Shaping a minibinder for a PaaI family thioesterase

The starting design is a 72-residue minibinder that rests two helices against a PaaI family thioesterase from Actinomycetes. All structures and effects on binding described here come from computer prediction, and none from laboratory measurement.

Target sequence: MDDAPFDSVDPVARGRHYSWPALPDAAERSVHAGLEALRLIIDGERHLSPGAHTLGVRLSAAEVGAVTMTAEPAEWALNNGGTVHGGIVSGWVDTALGYATATVVEEGVGYSTLDLTVRYIRALRLERTPATIRAEVEHAGRSTCVVQVRVTDTDGRTCASASGVMMLFRP

Starting binder: SFLAGMTTEERKAYELQVMEDQLVHIDDMQEGWVQLMKEAGASPKELKKLKKSLKAGKQEVKEDRLAEIEAI

A model of the two together, with the target as the first chain:
Amino acid sequence: MDDAPFDSVDPVARGRHYSWPALPDAAERSVHAGLEALRLIIDGERHLSPGAHTLGVRLSAAEVGAVTMTAEPAEWALNNGGTVHGGIVSGWVDTALGYATATVVEEGVGYSTLDLTVRYIRALRLERTPATIRAEVEHAGRSTCVVQVRVTDTDGRTCASASGVMMLFRP
Amino acid sequence: SFLAGMTTEERKAYELQVMEDQLVHIDDMQEGWVQLMKEAGASPKELKKLKKSLKAGKQEVKEDRLAEIEAI
């Protein structure tokens, strides 16, 4: 008898309905940096990027050199151990790197992730979400921005600690 | 780790290759940003200034990385 457990078909497939905002036009995308742009996102006047939206994050606070996000994952985000997938957590971290960088550069400065290092410290369980993601700029140079990130559960325990480098595209 | 057991010479050569690959990635990211700014209405003069600035930024990253590799 050939009985491969995960080949056998789950008779009730899991699914989720989701949608995402359209990618804005080039003019809007060219000025996404800056603290005012983040205020528009926090106030609901501007959308998150489609990827950030899909990953279930919300930007809740921004100030020069730091941002706070929350993330509300659900069953779709789980690994086989029943905790939030490390790759999903890394996606939150990457999003936070970008937002933190946006607080210390002017409109018209582009950026992309050059490096990301994530240390997974404690498993994140759904019952201890929303998770809080705090990103703080460690160094803002002409060409790069270094950001430190922590992910905490509702008990305040650190679930991940990360650092990243953003390449800056200054006019 | 993969890097354990390398001589210093081998380690520097490996890191130089990683840097070269990363510089190509930076080129791709910069080209994407230039294309975005063009689509956003940047003039040819503005695009020329932007490309010059981006080249300087890439050079700075390269110099920083070379200094790190030299210190291995």

The binder's first helix lays Gln22, Ile26, Met29, Gln30 and Trp33 across target strands bearing Gly110, Ser112, Leu114, Met167 and Phe169. Further along, binder Leu36, Met37 and Ala40 meet a target helix at Ala26, Arg29 and Ser30. The second helix adds Leu54 and Val61 against the strands, and hydrogen bonds to target loops through Ser53, Gly57 and Glu60. Each candidate is made from and compared with the reference, the best design so far.

What happens when binder His25 changes to Asn? The candidate underperforms in silico and is set aside. His25 in the first helix only grazes target Thr113, and the shorter Asn keeps no stable contact, so reach may matter here.

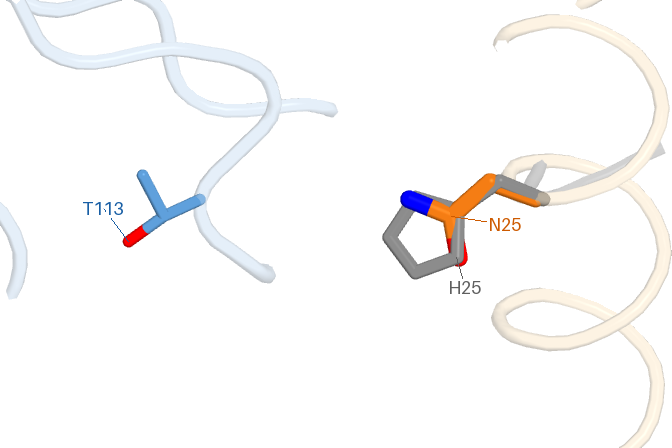
His25 to Asn near target Thr113, with the old side chain gray, the new one orange and the target's residues blue. Throughout, dashed lines are the polar contacts of just the one model drawn; some don't hold up in repeat predictions, and the text doesn't count them.

How does Gln22 to Met fare? It is predicted to strengthen binding, and the candidate becomes the reference. Both side chains lie against target Leu114. Met is similar in length but lacks the polar amide, which probably makes it a better neighbor for a leucine.

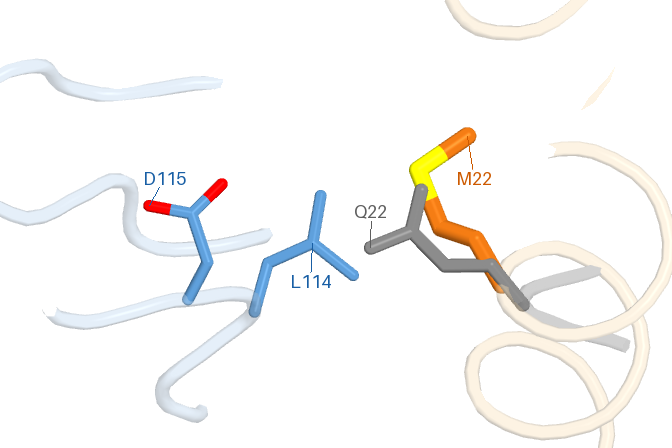
Gln22 to Met beside target Leu114 and Asp115.

What comes of pairing Leu36 to Glu with Gly57 to Leu? The pair is far inferior by the score and is dropped. In the reference, Leu36 rests on target Ala26 and Arg29, and the backbone of Gly57 hydrogen bonds to target Ser143. The candidate cannot be placed reliably on the target. Lost nonpolar contact at 36 or crowding at 57 could be responsible.

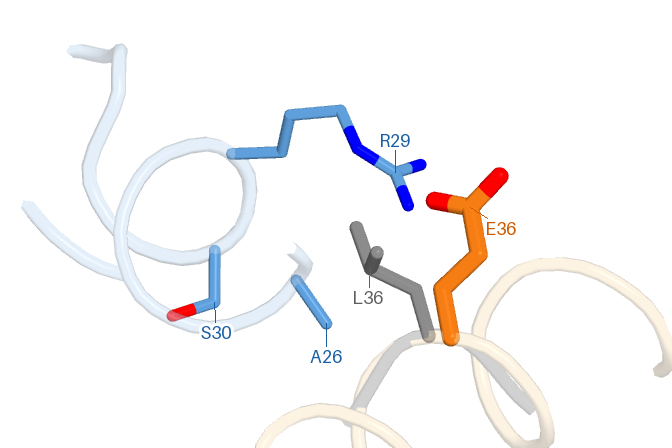
Leu36 to Glu, laid onto the earlier design's pose, with target Ala26, Arg29 and Ser30.

Does Ala56 to Leu, in the second helix, make a difference? The candidate is level by the score, so Ala stays. Either residue only brushes target Arg142. Binder Ser53 gains a hydrogen bond to that arginine, without evident benefit.

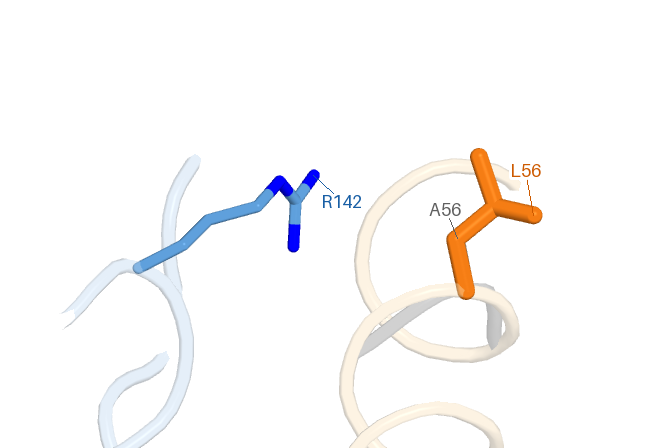
Ala56 to Leu near target Arg142.

What about shortening binder Gln30 to Asn? This is expected to hurt, and Gln is retained. Gln30 lies against target Phe169, which Asn hardly reaches. Binder Met29 also loses target Ser112, and Trp33 loses target Val109, suggesting that one missing methylene loosens the surrounding patch.

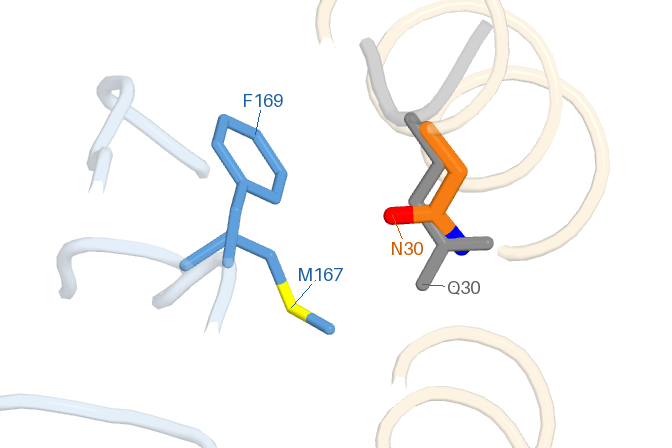
Gln30 to Asn with target Met167 and Phe169.

How do Leu54 to Phe and Gly57 to Tyr perform together? They are predicted to weaken binding greatly, and neither is kept. Leu54 had leaned on target Phe169, with Gly57 close to target Ser143, but now no dependable binding arrangement emerges. The rings may be too bulky for the space under the second helix. Both candidates with a large residue at 57 fare very badly, though each carries another replacement that could be the cause.

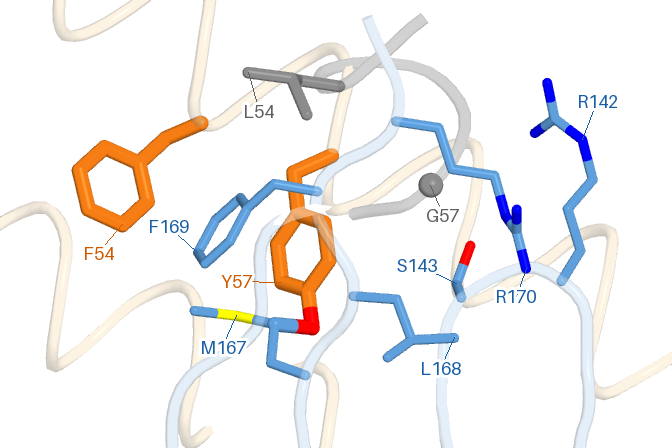
Leu54 to Phe and Gly57 to Tyr among target residues including Ser143, Met167 and Phe169.

What does Lys58 to Met do? Predicted binding is essentially unchanged, and Lys remains. Both residues only skim target Met167 from the second helix, probably too lightly for a nonpolar side chain to pay off.

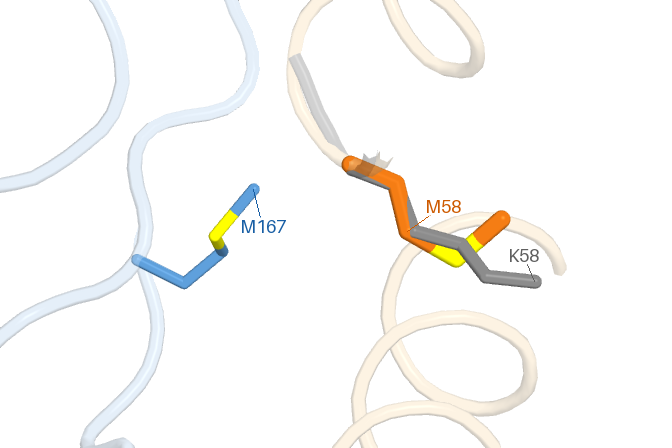
Lys58 to Met near target Met167.

And Glu39 to Asp, late in the first helix? It ties in silico and is not adopted. Glu39 makes glancing contact with target Ala26 and Arg29, and Asp with Ala26 alone. The touch on the arginine appears dispensable.

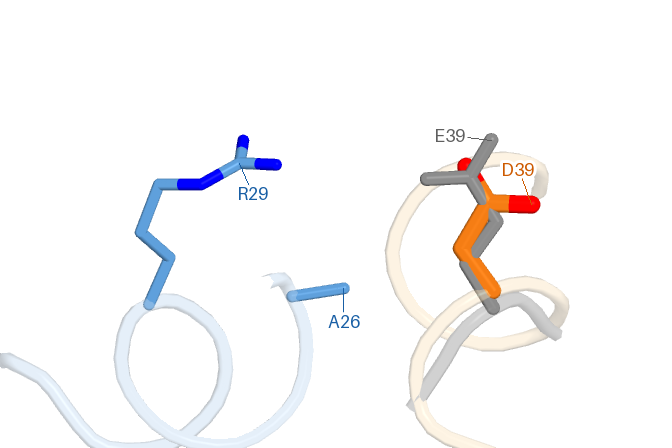
Glu39 to Asp near target Ala26 and Arg29.

What follows from Leu50 to His with Ser53 to Ala? The candidate is inferior by the score, and the reference stands. His50 lies against target Pro171, as Leu did. Ala53, lacking a hydroxyl, gives up the hydrogen bonding of Ser53 to the backbone of target Arg170 and Pro171. That loss is a plausible cause, although the more polar His may contribute.

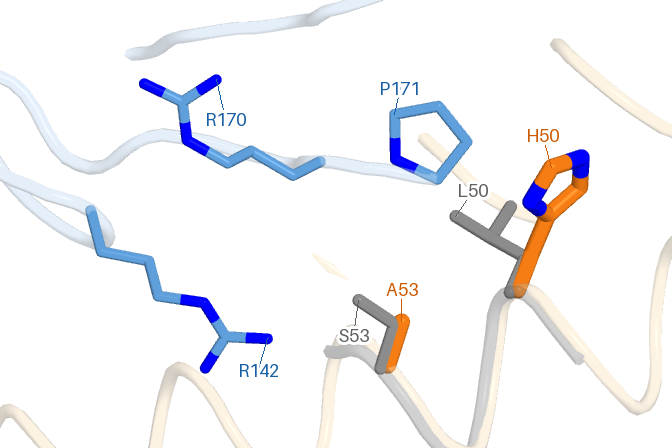
Leu50 to His and Ser53 to Ala with target Arg142, Arg170 and Pro171.

How does Gly57 to Ser turn out? It outperforms in silico and is carried forward in the new reference. Gly offered target Ser143 only a backbone hydrogen bond, whereas Ser both hydrogen bonds to it and nestles against it. A small polar side chain seems to fit where Leu and Tyr may not, and Ser generally favors a helix more than Gly does.

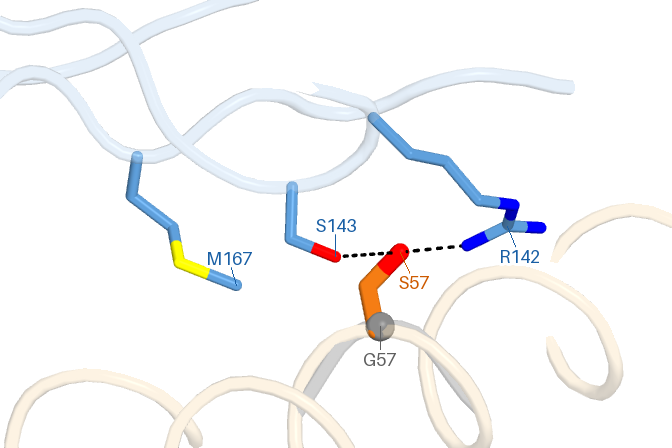
Gly57 to Ser with target Arg142, Ser143 and Met167.

What is the effect of Trp33 to Tyr? It is predicted to weaken binding, so Trp stays. Trp33 spans target Ser30, Val109, Gly110 and Phe169. Tyr keeps the last two and adds a hydrogen bond to the backbone of target Gly108. The new bond apparently cannot make up for the broader coverage of the double ring.

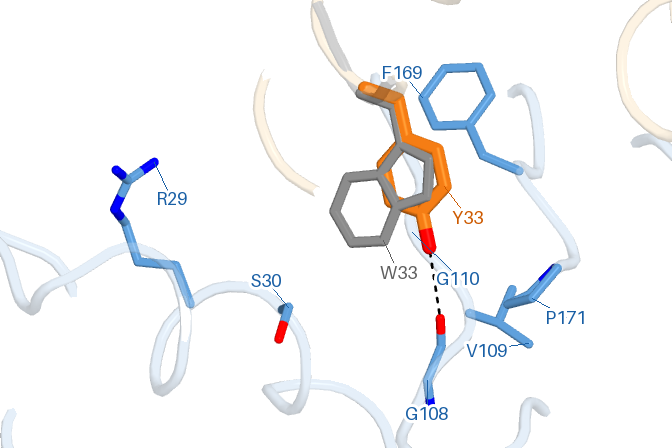
Trp33 to Tyr among target residues including Ser30, Gly108, Val109, Gly110 and Phe169.

What if Ala40 to Leu is combined with Lys58 to Met? The combination underperforms in silico and is discarded. Leu40 reaches target Ala27 as well as Ala26, but binder Trp33 and Met37 lose target Ser30, and Leu36 loses target Arg29. Met58 still only skims target Met167 and was neutral alone, so suspicion falls on Leu40, which may prop the helices apart.

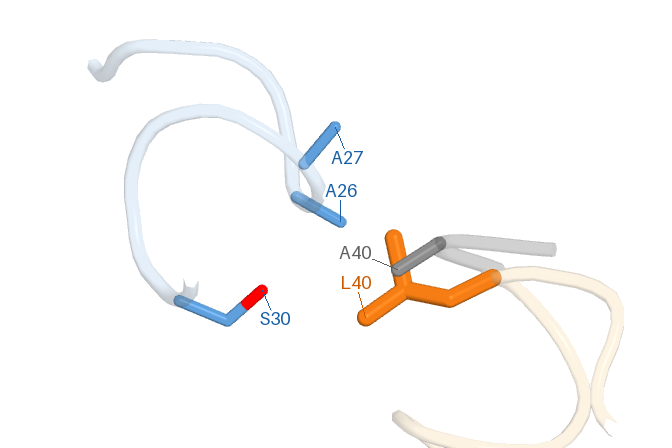
Ala40 to Leu beside target Ala26, Ala27 and Ser30.

Where does His25 to Arg with Ser53 to Asn lead? The candidate is superior by the score and becomes the reference. His25 had only brushed target Thr113 and Leu114, while the longer Arg lies along Leu114 and hydrogen bonds to its backbone. Asn53 keeps a hydrogen bond to the backbone of target Pro171 and settles against that residue, but gives up the bonds Ser made in the previous reference to target Arg142 and Arg170. Binder Trp33 also loses target Val109. The gain at 25 fits the idea that reach matters, but neither replacement is tested alone, so the credit cannot be divided.

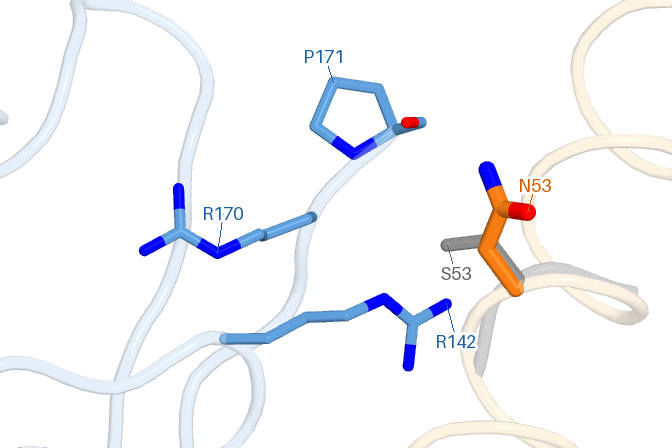
Ser53 to Asn with target Arg142, Arg170 and Pro171.

Does Ser43 to Thr matter? It is neutral in silico and is left out. This position lies in the loop between the binder's helices, where neither residue holds a contact with the target.

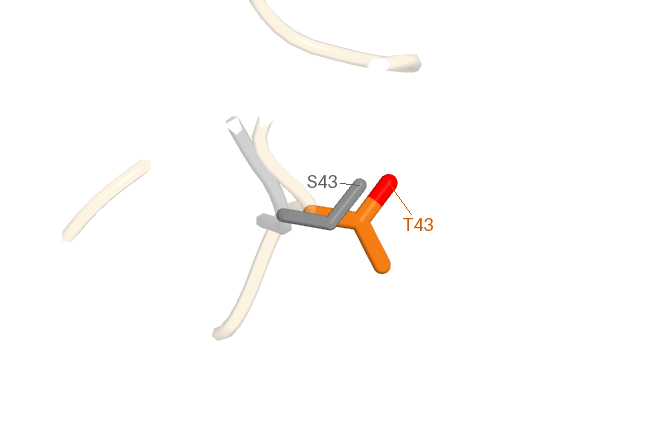
Ser43 to Thr, with no target residue close enough to be drawn.

What does Lys49 to Arg bring? It is expected neither to help nor to hurt, and Lys is kept. Lys49 in the second helix has no lasting target contact, and Arg merely grazes target Pro171.

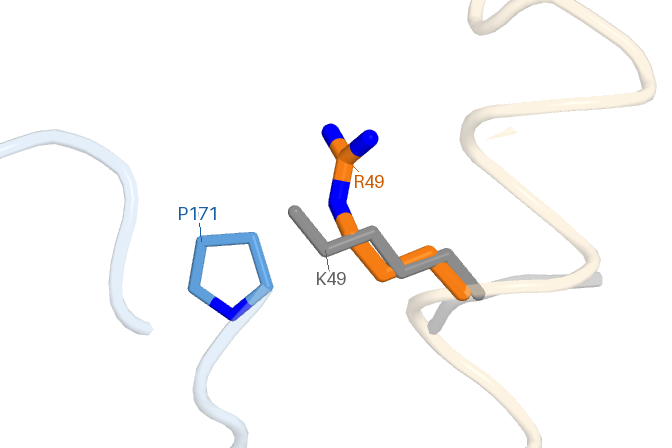
Lys49 to Arg near target Pro171.

The best design overall carries Gln22 to Met, His25 to Arg, Ser53 to Asn and Gly57 to Ser. It far outperforms the starting design in silico, and its interface is predicted with confidence.

Final binder: SFLAGMTTEERKAYELQVMEDMLVRIDDMQEGWVQLMKEAGASPKELKKLKKNLKASKQEVKEDRLAEIEAI

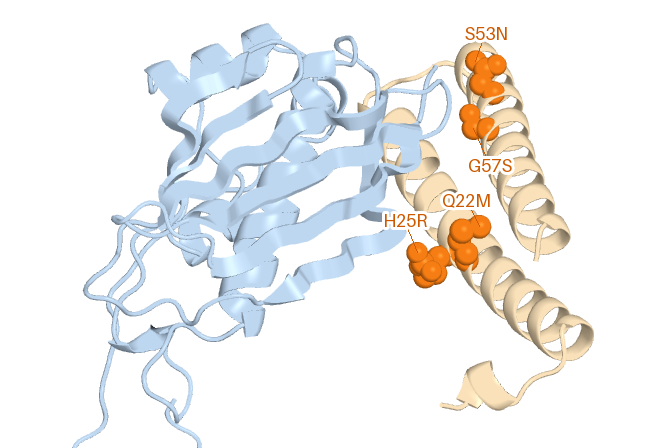
The whole final complex, with the target pale blue, the binder pale orange and the side chains that differ from the start as orange spheres.

For this target, the predictions favor broad, mostly nonpolar coverage of the strands around Leu114, Met167 and Phe169. The binder supplies it with Met22, Ile26, Met29, Leu54 and Val61, together with the full length of Gln30 and the large ring of Trp33. Binder Leu36, Met37 and a small Ala40 meet the target helix.

Around that core, the predictions favor polar groups that reach their partners. Binder Arg25 bonds to the backbone of target Leu114, Asn53 to that of target Pro171, and a compact Ser57 to target Ser143. Binder Glu60 also bonds to Ser143 and forms a salt bridge with target Arg142.

They disfavor smaller side chains at binder positions 25, 30 and 33. Less certainly, since these come from paired replacements, they disfavor bulk at 40, 54 and 57, acid at 36, His at 50 and loss of hydrogen bonding at 53. The replacements tried at the marginal binder positions 39, 43, 49, 56 and 58 make little predicted difference.